# A nanobody against ribosomal protein bS6

The target is bS6, a protein of the small ribosomal subunit, from Katanobacteria. The site lies mainly on its beta strands, where an exposed tryptophan and several aliphatic side chains are bordered by charged residues.

Target sequence: MCYNHSDMTKQYELLVIGDQEVEESQFIDDVSAVLLDHAAEINKKSVWGLRTLAYPIKKKNQGRYILFEFESKSPKQIEEIVKGLRIIEAILRFSVVSVKSK

The binder is a nanobody of 120 residues, with three binding loops called CDR1, CDR2 and CDR3.

Starting sequence: QVQLQESGGGLVQAGGSLRLSCAASGSTSSIDAMGWYRQAPGKEREFVAGIIGGSFPEYADSVKGRFTISRDNDTVYLQMNSLKPEDTAVYYCAALSRGDFRRPGEVDYWGQGTQVTVSS

This is the structural model for those sequences.
């Protein structure tokens, strides 16, 4: 019997900071598509709106903050999500953190 | 709706520490961020610290390095170290479903406040 630890579902938070010049719903859709293309289950999208950055990112002083709460069944899916997010030019910065379930 | 209940305030000597807690109850599934504000006598309520989700803290410059915010489900904590007399204030728990928690007008729910007094 093989024990398959890769199938255990884990909870994640993704904070994405997007370019203010990209339309908000389009930005949300683009990020969502990356998560869904890699079999993540999106539990919640929290739209924070446009916020002033503490430091400029890519010469921008503001960014669109969106929090995604999602589930993924393996660390390999997270690696693919990260690769996919890096391709999105509208993303100024993102962070993915695993969270404690309970 | 949502009710916020603070605890942990009190009197402490300068250089000391306090840990504040705020428990949210009610329809809490809509709460995406929680945080702390404070208001000293004669001053406007000011942002102290906030946390987006459970993983993304932000701090006012005046408290960076001394205060640590954390969140466990619907309870948010503020560990306050190296306290100074200028930290004396009523500390308010804040919660919101969206918007900028650095803007008090965008906070959806406030606690009743807990007094923190730092003596010299």
């Amino acid at each position: 019997m093989c024990y398959n630890h890769s199938d255990m579902t884990k909870q994640y938070e993704l904070l994405v900071i997007g370019d203010q010049e990209v339309e908000e719903s389009q930005f949300i859709d683009d990020v969502s598509a990356v998560l869904l293309d890699h079999a993540a289950e999106i539990n919640k999208k929290s739209v924070w709106g446009l916020r002033t950055l503490a430091y400029p990112i890519k010469k921008k002083n503001q960014g669109r903050y969106i929090l995604f709460e999602f589930e993924s069944k393996s660390p390999k899916q997270i690696e693919e999500i990260v690769k996919g997010l890096r391709i999105i030019e509208a993303i100024l910065r993102f962070s993915v953190v695993s969270v404690k379930s309970k | 709706q949502v009710q916020l209940q603070e605890s942990g305030g009190g009197l402490v000597q300068a250089g000391g520490s306090l840990r504040l807690s705020c428990a949210a109850s009610g329809s809490t599934s809509s709460i995406d961020a929680m945080g702390w504000y404070r208001q000293a006598p004669g001053k406007e309520r000011e942002f102290v610290a906030g946390i987006i989700g459970g993983s993304f803290p932000e701090y006012a410059d005046s408290v960076k390095g001394r205060f640590t915010i954390s969140r466990d489900n619907d309870t948010v904590y503020l560990q306050m170290n190296s306290l100074k007399p200028e930290d004396t204030a009523v500390y308010y728990c804040a919660a919101l479903s969206r918007g900028d928690f650095r803007r008090p007008g965008e906070v959806d729910y406030w606690g009743q406040g807990t007094q923190v007094t730092v003596s010299s």

Every structure and outcome here is a model's prediction, and none comes from an experiment. Residues are numbered sequentially along each chain rather than by an antibody scheme. Each candidate makes one or two swaps in the running best and is compared with it, and "position" always refers to the binder.

## The loops around the target's W48 and E13

Candidate 1 swaps S to P at position 30 in CDR1 and G to F at position 99 in CDR3. The old residues only graze the target's K44 and W48, respectively. Adding these swaps should make binding far weaker. The model cannot place the binder with confidence, and the effects of a rigid proline and a bulky ring cannot be separated. The starting design remains the running best.

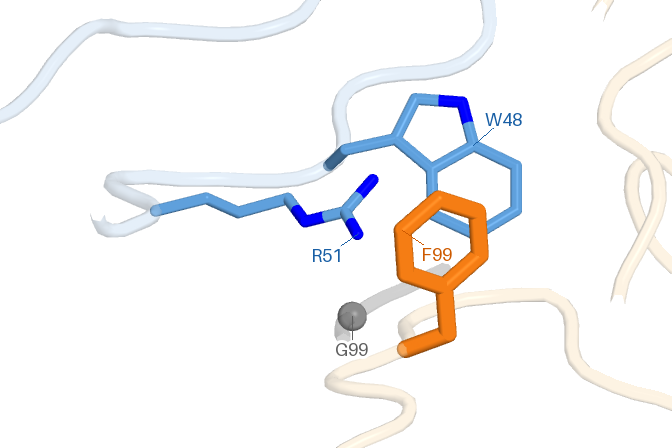
G to F at position 99, laid onto the earlier pose, with the old side chain gray, the new one orange and the target's W48 and R51 blue. Dashes in these pictures mark polar contacts in a single prediction; the discussion ignores those that don't recur across predictions.

Candidate 2 swaps G to I at position 54 in CDR2, where the glycine backbone hydrogen bonds to the target's E13. From what the model says, this likely enhances binding. Isoleucine keeps that bond and also rests against the target's V99, so the gain plausibly comes from burying more nonpolar surface. This becomes the running best.

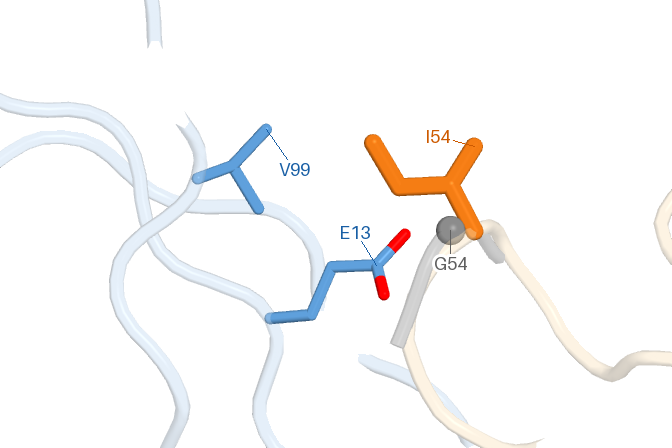
G to I at position 54, with the target's E13 and V99.

Candidate 3 swaps S to K at position 55 in CDR2. The serine hydrogen bonds to the target's E13 through both backbone and side chain, and lies against its V97. The predicted call is greatly weakened binding relative to the running best. No reliable pose emerges. Although lysine complements glutamate in charge, it is probably too long to replace a closely fitted hydroxyl.

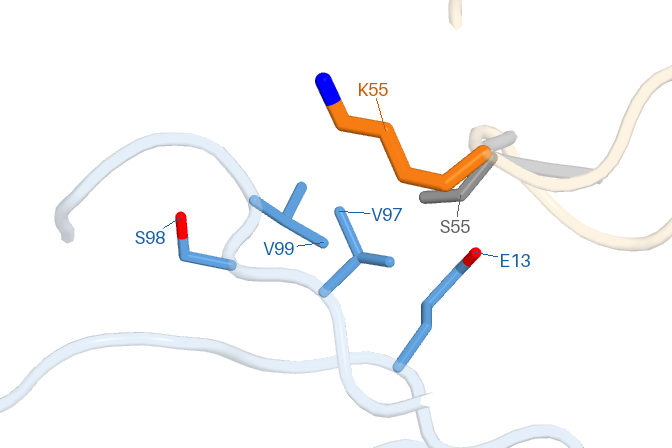
S to K at position 55, with the target's E13, V97, S98 and V99.

## The CDR3 backbone and the CDR2 loop

Candidate 4 swaps G to S at position 99. In the running best, this glycine now makes a backbone-to-backbone hydrogen bond with the target's W48. Predicted binding deteriorates. Serine finds no lasting contact, and the binder's neighbouring R98 comes away from that tryptophan. Glycine allows backbone angles that other residues disfavor, and the bond may depend on them.

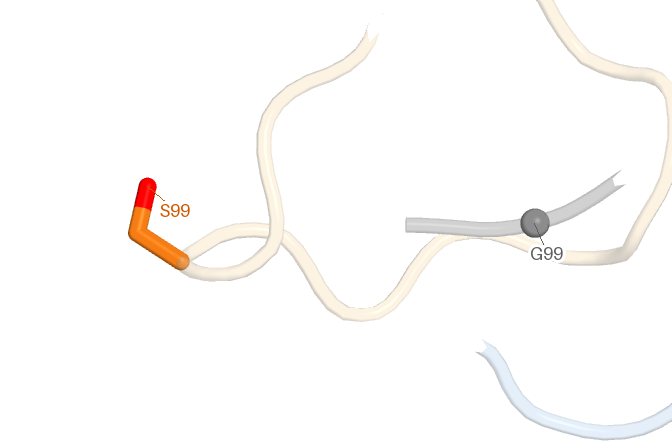
G to S at position 99, with the old binder laid onto the new pose.

Candidate 5 swaps G to F at position 99 alone, again replacing the glycine bonded to the target's W48. Adding this swap should make binding weaker. Phenylalanine only brushes the target's W48 and R51, the backbone bond disappears, and the binder's R98 again loses its packing against the tryptophan. Extra hydrophobic surface apparently does not compensate for a poorer backbone fit.

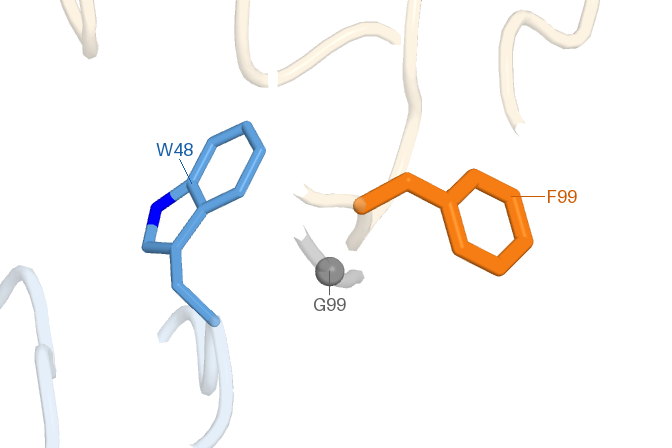
G to F at position 99, with the target's W48.

Candidate 6 swaps G to K at position 99, putting a flexible, charged residue where glycine bonds to the target's W48. According to the model, this likely diminishes binding. Lysine holds no consistent contact with the target. Since small, aromatic and charged replacements all fare worse, the likely problem is the loss of glycine itself.

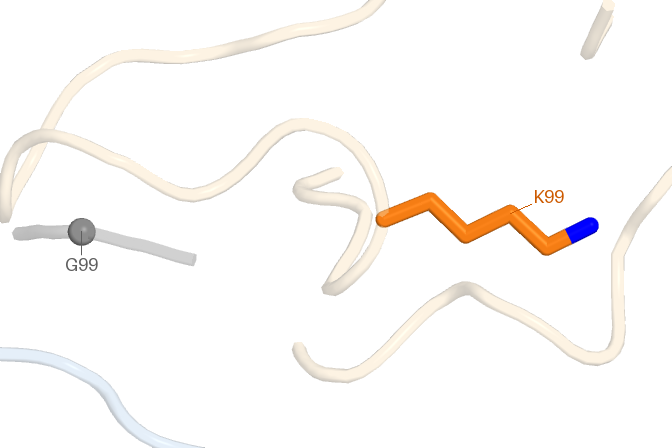
G to K at position 99, with the old binder laid onto the new pose.

Candidate 7 swaps S to D at position 55, replacing the serine that meets the target's E13 and V97. The model's call is binding much weakened relative to the running best. It finds no trustworthy placement. Aspartate could be repelled by the target's E13, but lysine also fares badly, so the shared cause is more likely the loss of a small hydrogen bond donor.

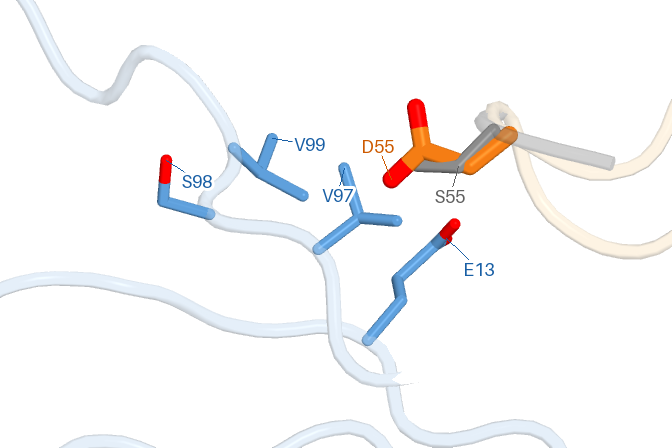
S to D at position 55, laid onto the earlier pose, with the target's E13, V97, S98 and V99.

## The face of the target's sheet

Candidate 8 swaps D to I at position 32 in CDR1 and L to I at position 96 in CDR3. The aspartate forms a salt bridge with the target's K44, hydrogen bonds to its S46, and lies against its S46 and W48. The leucine also touches that tryptophan. Predicted binding holds about steady versus the running best.

The binder's I32 keeps the packing but loses both polar links, while its I96 has no regular partner. Those lost contacts may be dispensable, or the swaps may offset each other. Neither is carried forward.

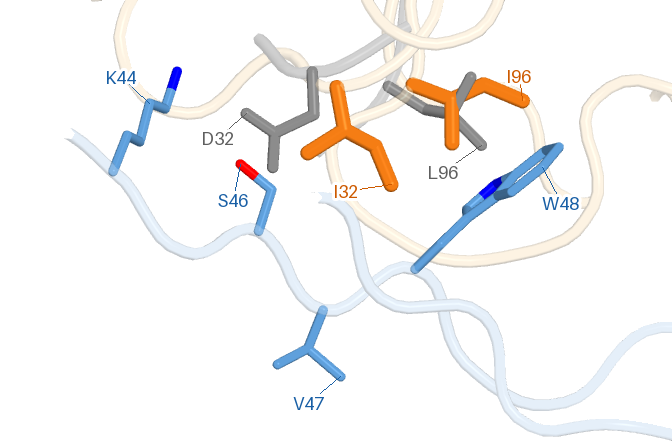
D to I at position 32 and L to I at position 96, with the target's K44, S46, V47 and W48.

Candidate 9 swaps F to M at position 56 in CDR2, where the ring nestles among the target's E13, L15, L67, S95 and V97. Putting methionine here should make binding far weaker. The model no longer settles on a pose. Methionine is hydrophobic too, but its thin, flexible chain probably cannot cover this patch as a broad ring does.

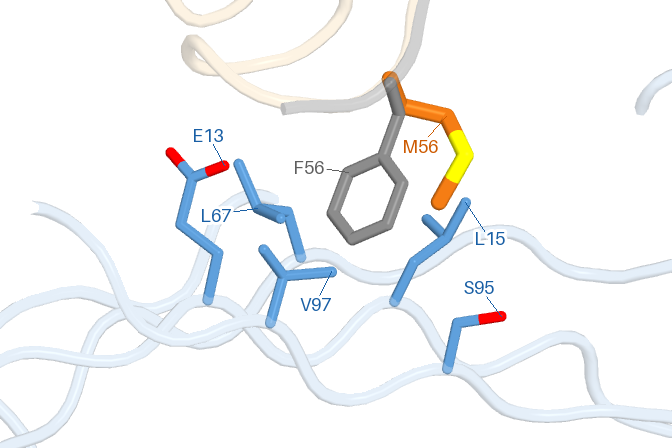
F to M at position 56, laid onto the earlier pose, with the target's E13, L15, L67, S95 and V97.

Candidate 10 swaps S to Y at position 55 and G to I at position 99, whose old residues hydrogen bond to the target's E13 and W48, respectively. From what the model says, the pair likely diminishes binding greatly. The complex is too uncertain to read contacts from. Both swaps replace a small residue with a bulky one, and either or both could be responsible.

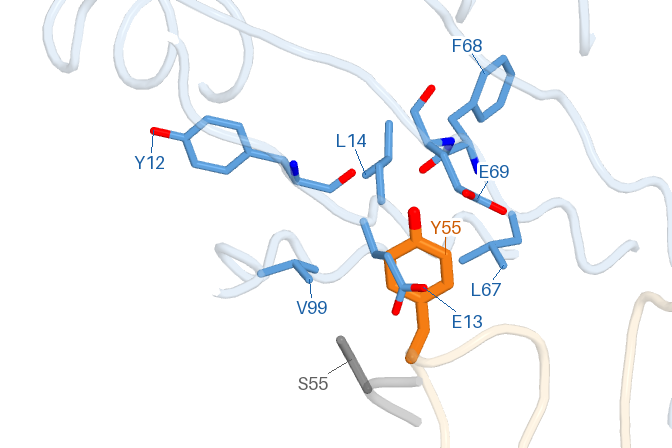
S to Y at position 55, laid onto the earlier pose, with target residues including E13, L67, E69 and V99.

Candidate 11 swaps G to R at position 99, the site of the backbone bond to the target's W48. The computed call is weakened binding relative to the running best. With no dependable pose, contacts cannot explain the result, though it agrees with a need for glycine here.

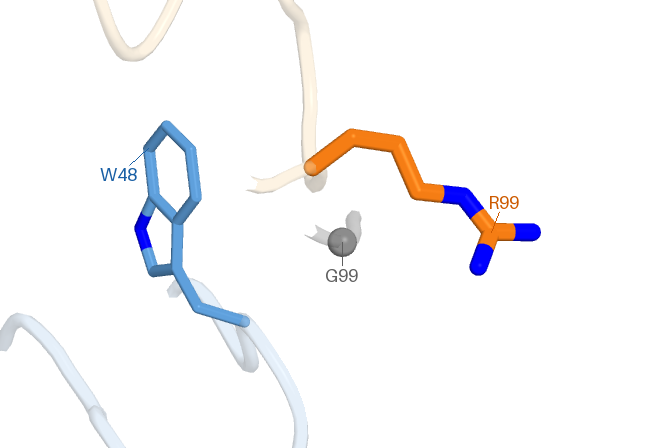
G to R at position 99, with the target's W48.

## The target's W48 and the charged rim

Candidate 12 swaps R to E at position 98 in CDR3. The arginine forms a salt bridge with E24, on a target helix, and lies along the target's V47 and W48. Modelled binding deteriorates versus the running best. Glutamate loses the bridge and only skims the other two residues. Reversing the charge and shortening the side chain probably both contribute.

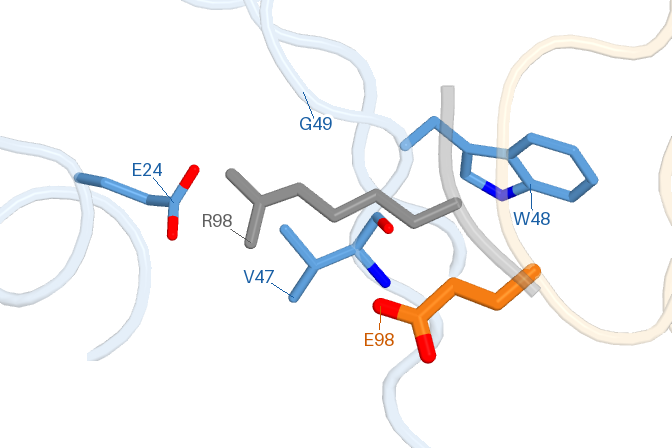
R to E at position 98, with the target's E24, V47, W48 and G49.

Candidate 13 swaps D to L at position 100 in CDR3, where aspartate sits against the target's R51 and forms a salt bridge with it. Adding this swap should make binding much weaker. The binder's placement becomes uncertain. Leucine has a similar branched shape but no charge, which suggests that the carboxylate is what matters.

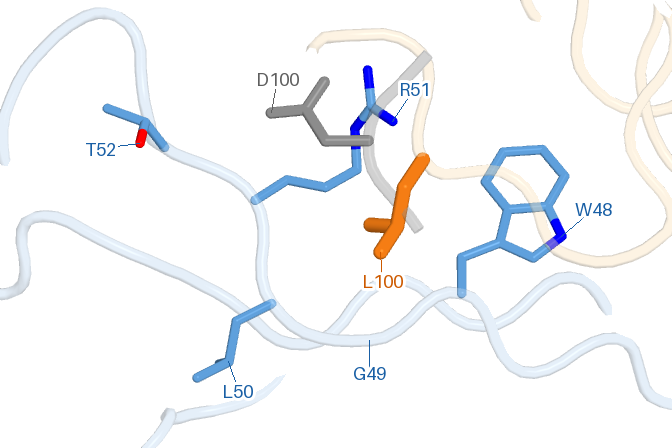
D to L at position 100, with the target's W48, G49, L50, R51 and T52.

Candidate 14 swaps A to G at position 33 in CDR1, where alanine rests against the target's W48. The model indicates that this likely enhances binding. Glycine makes only faint contact with the tryptophan, so the contacts do not explain the gain. Removing the methyl group may let nearby residues settle more comfortably. This becomes the running best, with isoleucine retained at position 54.

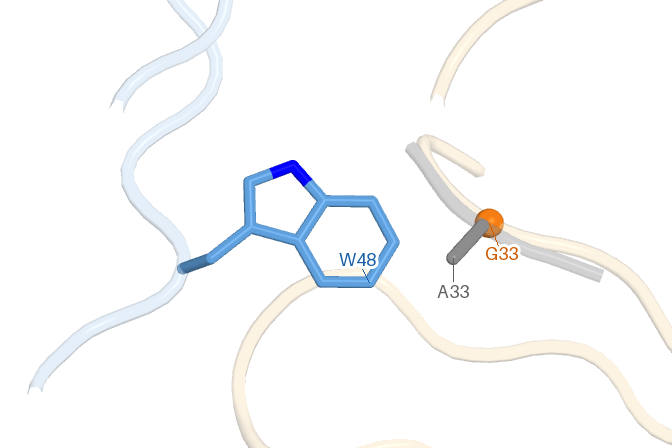
A to G at position 33, with the target's W48.

Candidate 15 swaps E to H at position 58 in CDR2, where glutamate forms another salt bridge with the target's R51. The predicted call is sharply weakened binding. Histidine hardly reaches the target's R51 and Y65, and the binder's I52 loses contact with that tyrosine. Histidine is mostly uncharged at neutral pH, so the target's arginine seems to need an acidic partner from CDR2 as well as CDR3.

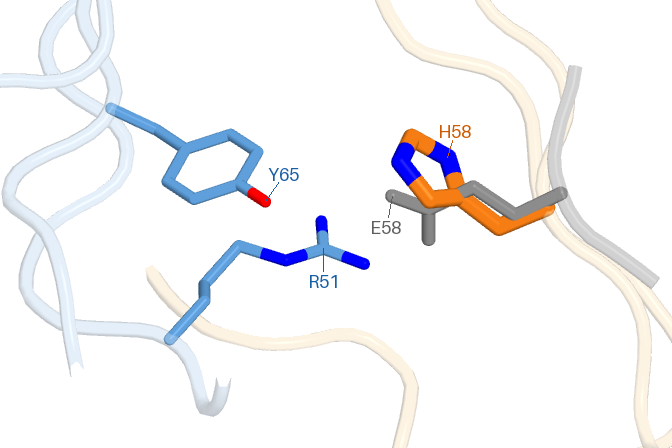
E to H at position 58, with the target's R51 and Y65.

## CDR1 and CDR3 along the target's K44 to T52 stretch

Candidate 16 swaps S to T at position 29 in CDR1 and F to Y at position 101 in CDR3. The serine grazes the target's K44, and the phenylalanine has no persistent target contact. Predicted binding improves over the running best.

The binder's T29 remains marginal, while its Y101 now leans on the target's W48 and its L96 ceases to. The binder's R102 also gains a hydrogen bond to the backbone of the target's T52. The new contacts lie in CDR3, but neither swap is tested alone, so the credit belongs to the pair. Both are carried forward.

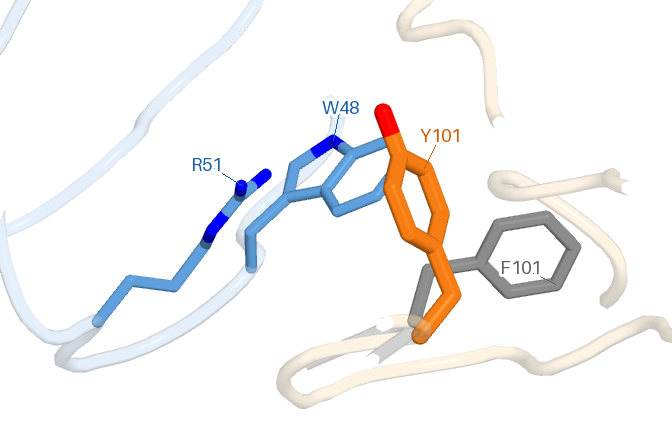
F to Y at position 101, with the target's W48 and R51.

Candidate 17 swaps D to T at position 32. The aspartate still bridges to the target's K44, hydrogen bonds to its S46, and touches its S46 and W48. Adding this swap should make predicted binding tighter. Threonine keeps only the contact with the tryptophan, which the binder's R98 loses, so the contacts offer no clear reason.

One possibility is that stripping water from aspartate costs more than its polar links repay. That would also fit the tolerated isoleucine in candidate 8. The threonine joins the running best.

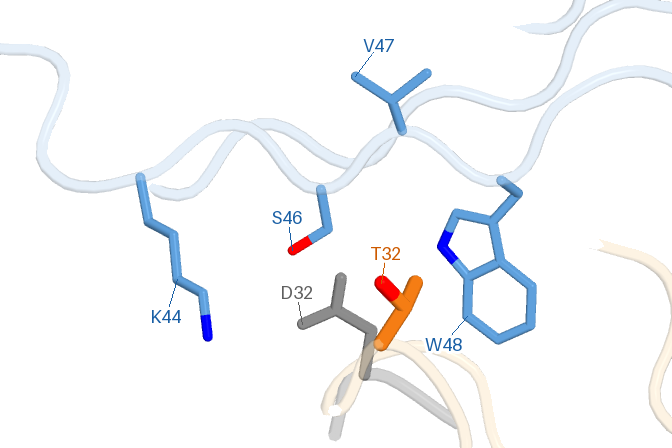
D to T at position 32, with the target's K44, S46, V47 and W48.

Candidate 18 swaps D to N at position 100 and R to E at position 103, both in CDR3. The aspartate pairs with the target's R51, and the binder's arginine hydrogen bonds to the target's T52. The model's call is binding greatly weakened relative to the running best.

Asparagine stays against the target's R51 without a salt bridge, and glutamate finds no stable partner. The binder's R102 loses its bond to the target's T52, and the binder's I52 leaves the target's L15 and Y65. New hydrogen bonds from CDR1 to the target's K44 and S46 apparently cannot compensate. This fits a need for charge at position 100, although either swap may contribute.

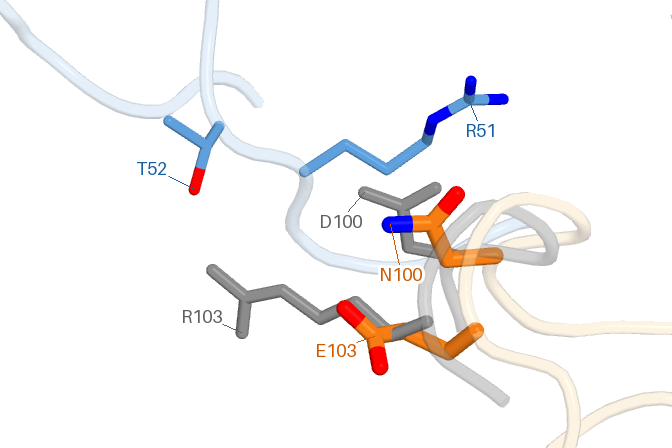
D to N at position 100 and R to E at position 103, with the target's R51 and T52.

Candidate 19 swaps G to Y at position 99, where glycine still bonds to the backbone of the target's W48. Predicted binding deteriorates severely versus the running best. Tyrosine makes no sustained contact, and the binder's R98, D100 and R102 lose their polar links to the target's E24, R51 and T52, respectively. Although the binder's T29 gains a backbone hydrogen bond to the target's K44, replacing glycine appears to unseat much of CDR3.

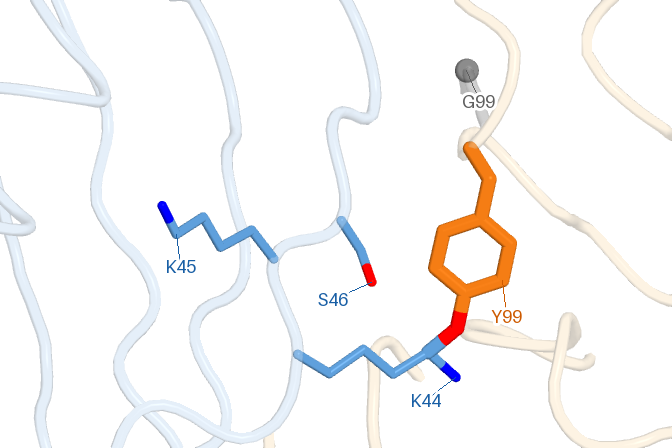
G to Y at position 99, with the old binder laid onto the new pose and the target's K44, K45 and S46 drawn.

## The whole interface

The best design overall is candidate 17, which is predicted to bind far better than the start and has a confidently modelled interface. It carries S to T at position 29, D to T at position 32, A to G at position 33, G to I at position 54 and F to Y at position 101.

Final sequence: QVQLQESGGGLVQAGGSLRLSCAASGSTTSITGMGWYRQAPGKEREFVAGIIGISFPEYADSVKGRFTISRDNDTVYLQMNSLKPEDTAVYYCAALSRGDYRRPGEVDYWGQGTQVTVSS

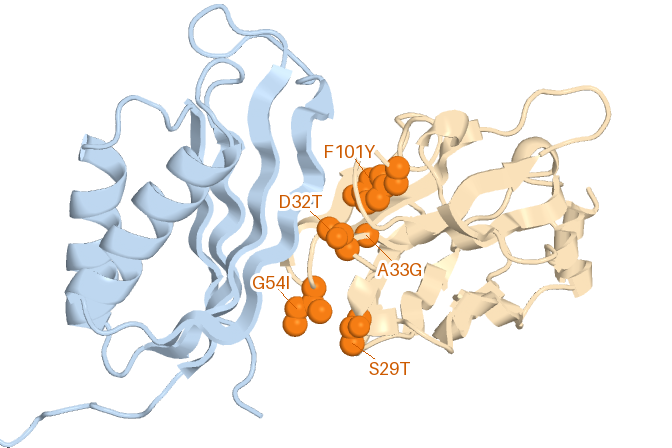
The final complex, with the target pale blue, the binder pale orange and the side chains that differ from the start as orange spheres.

In CDR2, the predictions favor close hydrophobic coverage of the target's sheet. The binder's I52 lies against the target's L15, W48, Y65 and L67, isoleucine at position 54 reaches the target's V99, and position 56 prefers phenylalanine to flexible methionine. Position 55 favors a small serine that hydrogen bonds to the target's E13.

At the rim, the predictions favor acids at positions 58 and 100 for the target's R51, and arginine at position 98 for its E24. The binder's R102 and R103 add hydrogen bonds to the target's T52. Around the target's W48, the favored residues are neutral threonine at position 32, glycine at positions 33 and 99, and tyrosine at position 101, the last supported only together with threonine at position 29.

The predictions argue against a side chain at position 99, charge or bulk at position 55, loss of the ring at position 56, a reversed charge at position 98, and removal of either acid facing the target's R51.